Researcher: On this target, a bacterial transcriptional regulator of the XRE family, the nanobody covers a patch of helices and loops where an exposed methionine sits among arginines and lysines. The chains are these.

Target: MNKSRDTEEISPEARFIFGRNFRHARRAAELTQCDITRITGVMRGYISKVECGKVSISVDKMEVLANAVKVPLWKLLTPITSDDK

Starting nanobody: QVQLQESGGGVVGPGGSLRLACAFSGRIPDDSDLAWFRQTPGEERDFVAAIFADDDDTSYGDFVEGRFTITRDNAKNTVNLQMNFLKPEDTADYYCAASNIDPDGEEENYWGQGTQVTVSS

A model of the two together, with the target as the first chain:
Amino acid sequence: MNKSRDTEEISPEARFIFGRNFRHARRAAELTQCDITRITGVMRGYISKVECGKVSISVDKMEVLANAVKVPLWKLLTPITSDDK
Amino acid sequence: QVQLQESGGGVVGPGGSLRLACAFSGRIPDDSDLAWFRQTPGEERDFVAAIFADDDDTSYGDFVEGRFTITRDNAKNTVNLQMNFLKPEDTADYYCAASNIDPDGEEENYWGQGTQVTVSS
């Protein structure tokens, strides 16, 4: 039996975009994942999986994490390119 | 199915000490982080301390100021919070938590019912 394409799966690309951008912003702020737990109460094991794109994450939780690194959420959802210095 | 039960709360004078315990029963994932939070009426829940599953490293809220110590006792299936030099500002309901990620990939922790700590002058 062939799976049809009329059933759309949730794309994981946004997870990887957010996770990578969040990790970059966290490291740029010189914060550890333990520091994020301290600031937000979000558990480090979950933060680790978020950064690797391994879990879904709600918009509300994304905003909590964005505030912790002081970067607006829309920037964390924008694919990073290296097209300019 | 997974149950967390706090104990050890009570009333103590400023500068005193209390030791909270959280016993958990049922199957908690081996990779679950364990934590304590606290809450006062009308306020959001504050992070107190965590001990992380992968390396037993710890994290503490800023207000802890070195006064509290979280430990895990795997033989007794407990996580404990030693609280020293207690201040009136530490008065709150204290909750233990174990991290969980539901099938949809969202963080959905297991929580205890809480134990009251009151620091009265």

What holds them together at the outset? I number residues straight along each chain, not by an antibody scheme.

Modeller: First, a caution: every binding outcome discussed here is a computational prediction, as are the structures, and none has been measured in an experiment. In the starting model, target residue M43 is a hub. Binder residues D33 and A35 in CDR1, F37 and F47 in the framework, and S99 in CDR3 all pack on it. F52 in CDR2 lies across the target's C34, T37 and R44. Around that greasy center, binder acids meet target bases: D31 with K49, D54 and D55 with R44, D62 with R38, and E107 with K61.

Researcher: Start in CDR1 with S32->N and L34->M. Neither old residue has a steady contact with the target. What happens?

Modeller: The variant ranks lower, so the working design stays as it is. N32 and M34 don't touch the target either, but their neighbor D31 loses its salt bridge with K49. G105 gains a backbone hydrogen bond to Y46 and E107 packs on V42, without rescuing the ranking. The lost charge pair is a possible reason, and an indirect one.

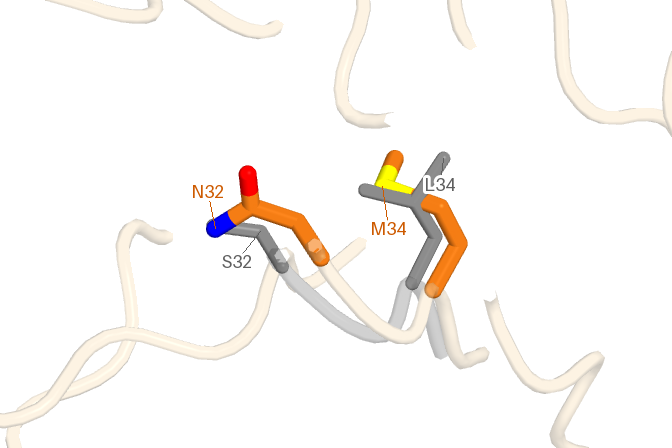
Close-up of S32->N and L34->M, with the old side chains in gray and the new ones in orange; target residues would be blue, but none is close enough to be drawn. These views use one predicted model apiece and draw its polar contacts as dashes; the text counts only contacts that most of the models share.

Researcher: Next, F52->S in CDR2 with D104->F in CDR3. F52 packs on C34, T37 and R44, while the backbone of D104 hydrogen-bonds to S56.

Modeller: A large predicted loss, and neither mutation is kept. The model can't settle on how this variant docks, so no new contacts can be read. Serine is small and polar, and probably can't replace the broad aromatic face of F52. The bulky phenylalanine at 104 may also contribute; the pair doesn't separate them.

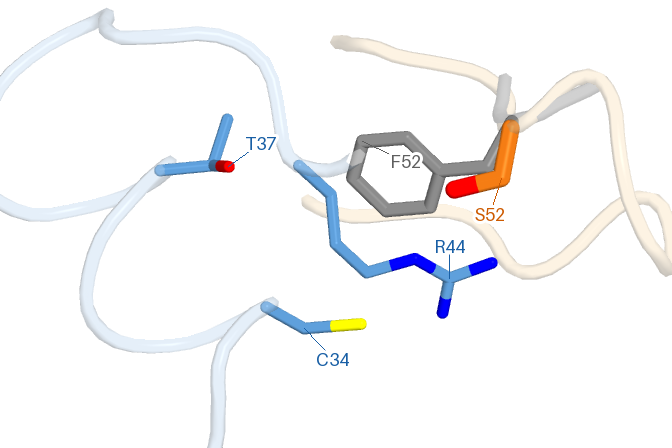
Close-up of F52->S, the variant laid onto the earlier design's pose, with target residues C34, T37 and R44.

Researcher: Now two CDR3 mutations, N100->Y and P103->S. Neither N100 nor P103 makes a steady contact.

Modeller: The predicted effect is positive, and both mutations enter the working design. Y100 and S103 still don't touch the target. The changes are elsewhere: F47 and A50 now pack on M43, and D57 forms a salt bridge with R44. In exchange, D33 gives up its hydrogen bond to the backbone of R44, and I101 no longer packs on K49. The predicted benefit looks indirect, and the contacts don't show which mutation brings it.

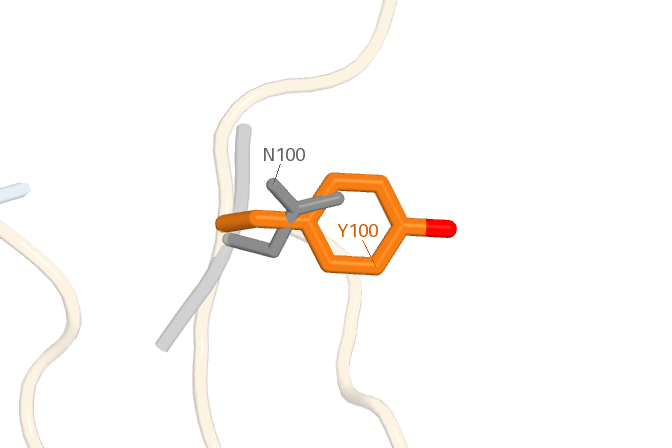
Close-up of N100->Y, with no target residue close enough to be drawn.

Researcher: Back to CDR2, with F52->L and S59->N. F52 still covers C34, T37 and R44. The S59 side chain hydrogen-bonds to the backbone of C34 and R38, and also packs on T37.

Modeller: This one is predicted to be strongly deleterious, so the working design keeps F52 and S59. Again there is no reliable docked arrangement to inspect. Leucine is greasy but lacks the flat ring of phenylalanine, so grease alone may not be enough at 52. That remains an inference, because S59->N came along.

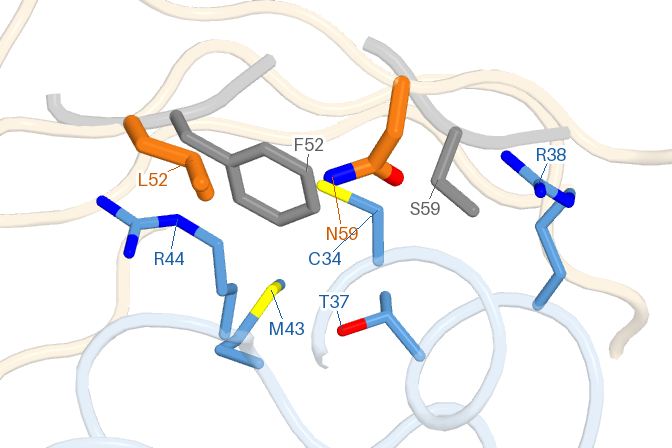
Close-up of F52->L and S59->N, with target residues C34, T37, R38, M43 and R44.

Researcher: What about A35->Y in CDR1 together with E106->Q in CDR3? A35 packs on M43, and E106 packs on S56.

Modeller: It ranks far lower, and neither change is carried forward. The predicted complex is too uncertain to give contacts. Tyrosine is much larger than alanine, so crowding near M43 is the likelier problem. Glutamine is close to glutamate in size but has no charge, and its share can't be ruled out.

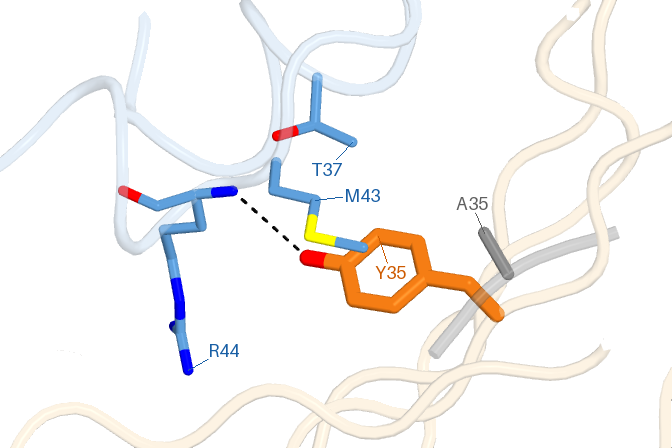
Close-up of A35->Y, with target residues T37, M43 and R44.

Researcher: Position 52 again, this time F52->Y, with G105->S in CDR3. F52 has the same three partners as before, and G105 shares a backbone-to-backbone hydrogen bond with S56.

Modeller: A predicted loss, though not a large one, and the working design is unchanged. Y52 keeps all three contacts: C34, T37 and R44. S105 packs on V55 in place of the old hydrogen bond. F37 gains M43 and I101 gains K49, but A50 comes away from M43 and S59 from T37. Tyrosine's extra hydroxyl may sit less well in a greasy contact, or the change at 105 may matter; the pair leaves both open.

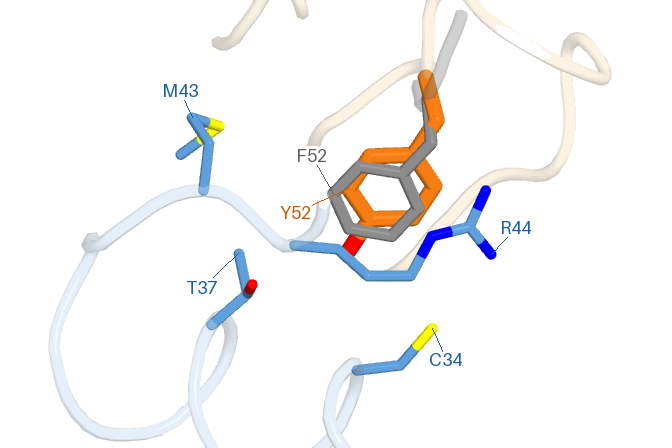
Close-up of F52->Y, with target residues C34, T37, M43 and R44.

Researcher: Two more in CDR3: D104->S and N109->F. The backbone of D104 hydrogen-bonds to S56, while N109 has no steady contact.

Modeller: This variant ranks higher, and both mutations join the working design. F109 now packs on M43, while S104 only grazes S56. D62 adds packing on R38, I101 packs on K49, and the backbone of G105 hydrogen-bonds to Y46. A greasy aromatic ring against M43 is a plausible source of the predicted gain, although D104->S isn't tested apart from it.

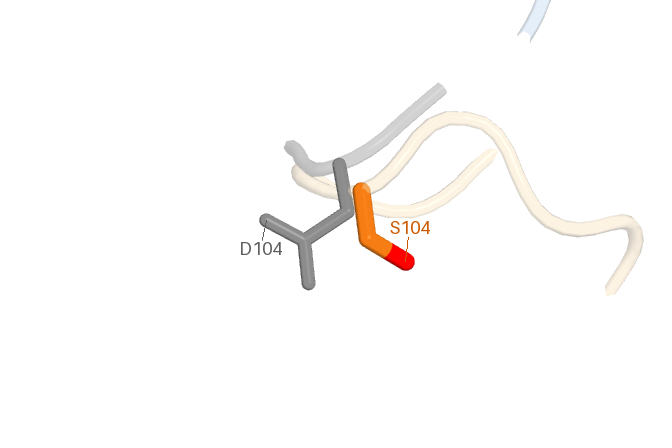
Close-up of D104->S, with no target residue close enough to be drawn.

Researcher: From that design, take S99->L and G105->S, both in CDR3. S99 just reaches M43, and the backbone of G105 bonds to Y46.

Modeller: Predicted to be neutral, so the working design stands. L99 packs on M43 and G45, and S105 lightly meets V55 and S56. Against that, F47 leaves R38, D57 loses its salt bridge with R44, and E107 no longer packs on M43. The added greasy contact may simply be offset by those losses.

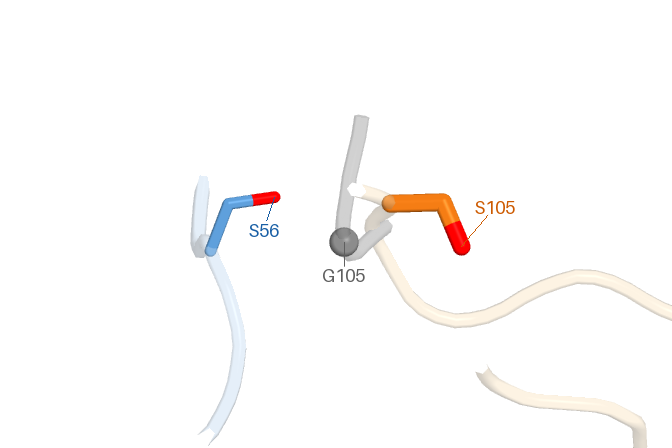
Close-up of G105->S, with target residue S56.

Researcher: Then A35->I with G105->V. A35 packs on M43, and G105 makes its backbone hydrogen bond to Y46.

Modeller: The predicted effect is strongly negative, and both old residues stay. No trustworthy docking emerges. Isoleucine is greasy, like alanine, but bulkier, so size may again be the trouble at 35. Valine also adds bulk at 105, and this pair can't divide the blame.

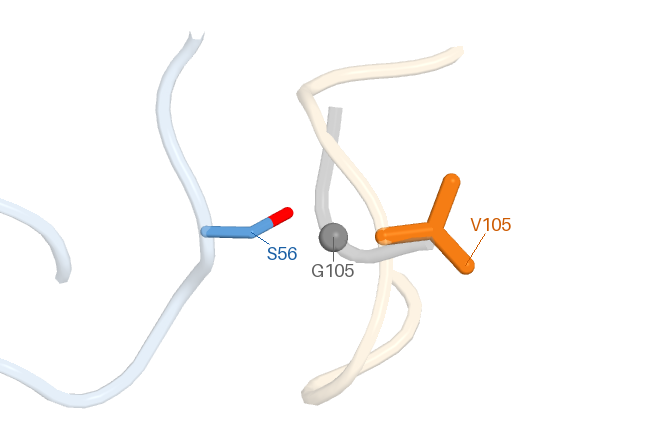
Close-up of G105->V, with target residue S56.

Researcher: In CDR2, consider A50->P and D55->Y. A50 packs on M43, and D55 forms a salt bridge with R44.

Modeller: A large predicted loss; the working design keeps A50 and D55. Here there are contacts to compare. P50 packs on T37 instead of M43, and Y55 packs on R44 without a charge to pair with it. D57 also loses its salt bridge with R44, and S59 loses both its hydrogen bond to the C34 backbone and its packing on T37. With two acids no longer paired to R44, weaker charge attraction is a reasonable inference.

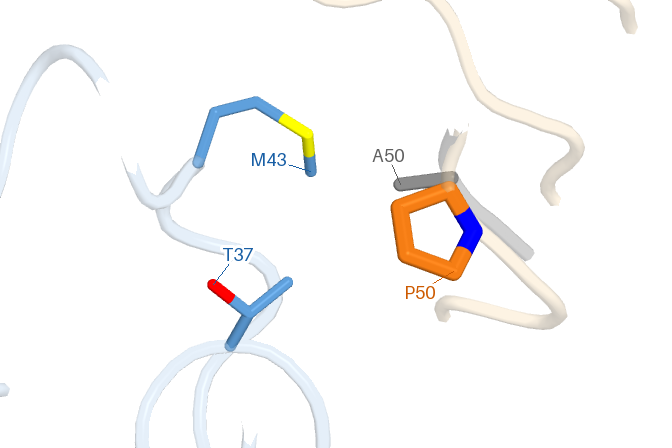
Close-up of A50->P, with target residues T37 and M43.

Researcher: Next come S59->H and G105->D. S59 hydrogen-bonds to the backbone of C34 and R38 and packs on T37; G105 bonds to Y46 through its backbone.

Modeller: It ranks lower, and neither mutation is kept. H59 holds on to the C34 backbone and packs on C34, but loses R38 and T37. D105 keeps the backbone bond to Y46, packs on V55 and S56, and adds a side-chain hydrogen bond to the backbone of S56. Meanwhile F47 leaves G41, A50 leaves M43, and I101 leaves V55. The new contacts at 105 evidently don't make up for the rest, perhaps because the larger histidine disturbs its surroundings.

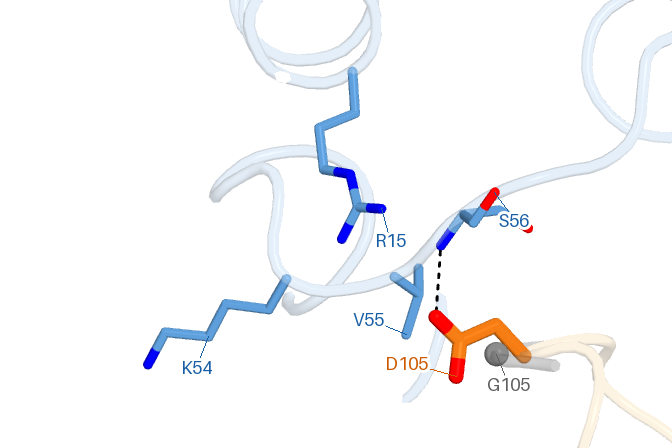
Close-up of G105->D, with target residues R15, K54, V55 and S56.

Researcher: The same two positions, now as S59->P and G105->R. S59 still holds the backbone of C34 and R38 and packs on T37, and G105 still bonds to Y46. What does the prediction say?

Modeller: Essentially no change, so the working design stays put. P59 packs on C34, T37 and R38, and R105 only brushes S56. D57 gains C34, E106 gains Y46, and S103 forms a backbone-to-backbone hydrogen bond with S56. On the other side, D31 loses its salt bridge with K49, D62 its packing on R38, and I101 its packing on V55. Proline's greasy surface may stand in for the lost hydrogen bonds.

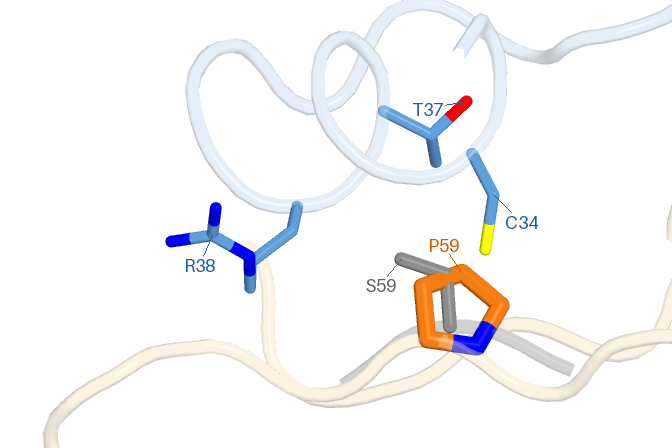
Close-up of S59->P, with target residues C34, T37 and R38.

Researcher: Return to 50 with A50->N, alongside S104->H. A50 packs on M43; S104 makes only light contact with S56.

Modeller: The variant ranks far lower, and the working design is kept. The model offers no dependable pose. Asparagine is larger and more polar than alanine, which may suit the neighborhood of M43 poorly. Histidine at 104 is also much bigger than serine, so it may share the blame.

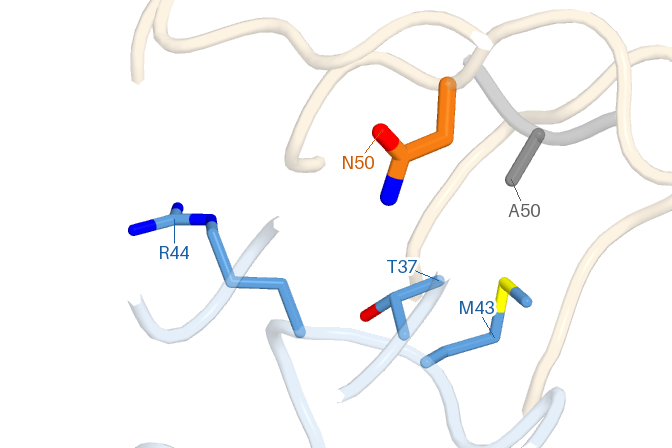
Close-up of A50->N, with target residues T37, M43 and R44.

Researcher: How about D33->Y in CDR1 with F109->I in CDR3? D33 packs on M43 and its side chain hydrogen-bonds to the backbone of G45. F109 packs on M43 too.

Modeller: Strongly deleterious, by prediction, and both old residues remain. The docking is too unsure to interpret. Tyrosine is bulkier than aspartate and carries no charge, while isoleucine stays greasy but lacks a ring. Either could unsettle the contact with M43.

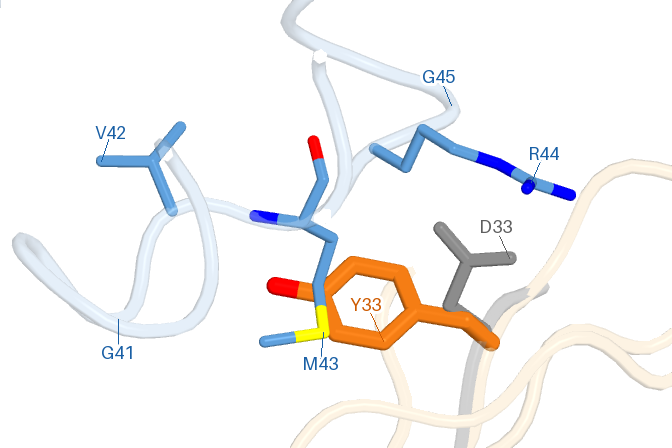
Close-up of D33->Y, the variant laid onto the earlier design's pose, with target residues G41, V42, M43, R44 and G45.

Researcher: Now D55->G and S59->N, both in CDR2. D55 pairs with R44, and S59 holds the backbone of C34 and R38 and packs on T37.

Modeller: A predicted loss of ordinary size, so neither is adopted. G55 touches nothing steadily. N59 hydrogen-bonds to the backbone of C34 and to R38, and packs on C34. F37 picks up G41 and M43, and D57 packs on R44, but F47 leaves G41, A50 leaves M43, and F52 leaves T37. The lost charge at 55 may play a part, though this pair can't show it alone.

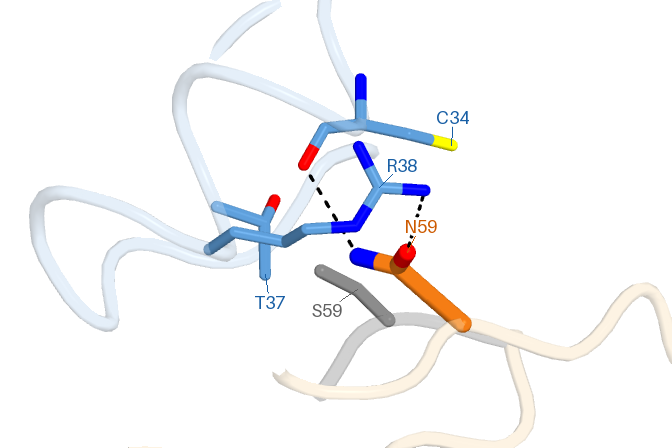
Close-up of S59->N, with target residues C34, T37 and R38.

Researcher: Then change two acids at once: D55->Q and D57->W. Both old residues form salt bridges with R44.

Modeller: The ranking barely moves, and the working design is retained. Q55 has no steady contact, while W57 packs on C34. F52 gains M43, and D54 adds packing on R44. The large aromatic surface of tryptophan may compensate for the lost charge pairs. So D55 doesn't look indispensable in every setting.

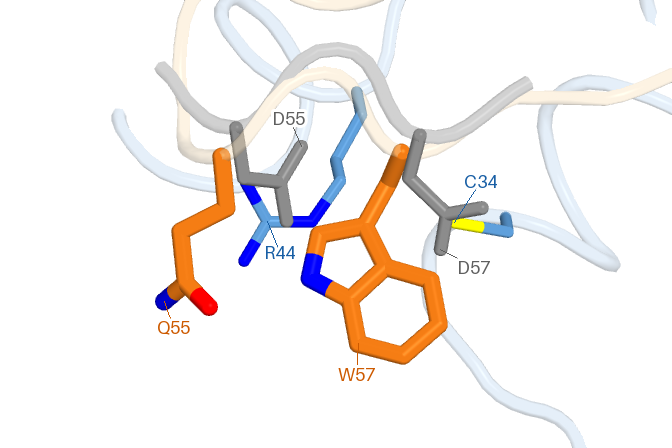
Close-up of D55->Q and D57->W, with target residues C34 and R44.

Researcher: Put A50->N with G105->S instead. A50 packs on M43, and the backbone of G105 bonds to Y46.

Modeller: Another large predicted loss, with no convincing pose and nothing carried forward. G105->S appears earlier in a neutral variant and in a moderately worse one, whereas A50->N now ranks far lower with two different partners. That points toward asparagine's size and polarity at 50, without proving it.

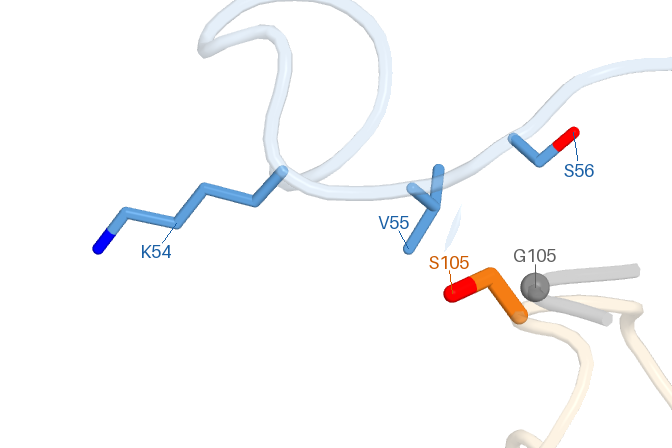
Close-up of G105->S, with target residues K54, V55 and S56.

Researcher: Next, A50->Y and D54->K. A50 packs on M43, and D54 forms a salt bridge with R44.

Modeller: It ranks far lower, and the working design is unchanged. Y50 packs on M43 and R44 and hydrogen-bonds to R44, yet the whole pose shifts. K54 has no steady contact. F37 gains M43, but F47 loses both G41 and M43, and F52 loses C34. Lysine replaces an attraction to R44 with a like charge, a likely handicap, and tyrosine's bulk may add to it.

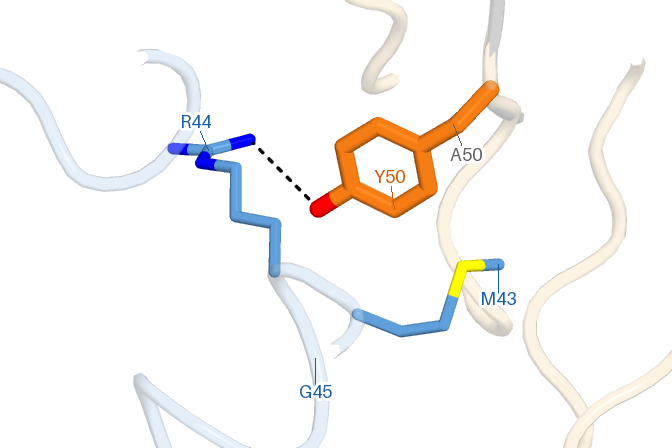
Close-up of A50->Y, the old binder laid onto the new pose, with target residues M43, R44 and G45.

Researcher: So which sequence stands at the end?

Modeller: The working design carrying N100->Y, P103->S, D104->S and N109->F. It is the best overall, and is predicted to rank far above the starting nanobody.

Final nanobody: QVQLQESGGGVVGPGGSLRLACAFSGRIPDDSDLAWFRQTPGEERDFVAAIFADDDDTSYGDFVEGRFTITRDNAKNTVNLQMNFLKPEDTADYYCAASYIDSSGEEEFYWGQGTQVTVSS

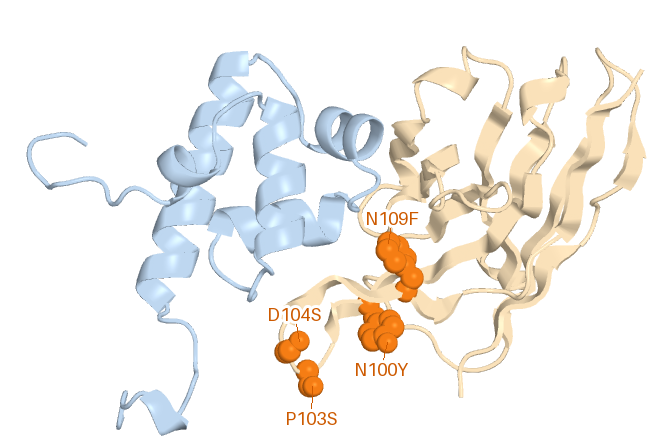
The whole final complex, with the target in pale blue, the binder in pale orange, and the side chains that differ from the start as orange spheres.

Researcher: What does this target want from a binder?

Modeller: The predictions favor a snug, greasy contact around M43, ringed by acids. Binder positions 35 and 50 sit against M43 and appear to want a small alanine: every larger residue tried there comes with a large predicted loss, though always beside a second mutation. Position 52 favors phenylalanine over C34, T37 and R44. Serine and leucine accompany large losses, and tyrosine a smaller one. F47 and F109 add aromatic surface near M43, and D33 is best left alone on present evidence.

For charge, the final model pairs D54, D55 and D57 with R44, D62 with R38, D31 with K49, and E107 with K61. Acids suit these basic residues, and a lysine facing R44 looks like a poor choice. Not every pair seems essential, since D55->Q with D57->W is neutral.

Some positions look more forgiving. S59 can become proline in a neutral variant, while histidine and asparagine there appear only in worse ones. G105 accepts serine or arginine in neutral variants, but its record depends on the partner, and no replacement there improves the ranking. And N100->Y with P103->S is a reminder that residues without direct contact can still matter to the prediction, even when the contacts don't fully say why.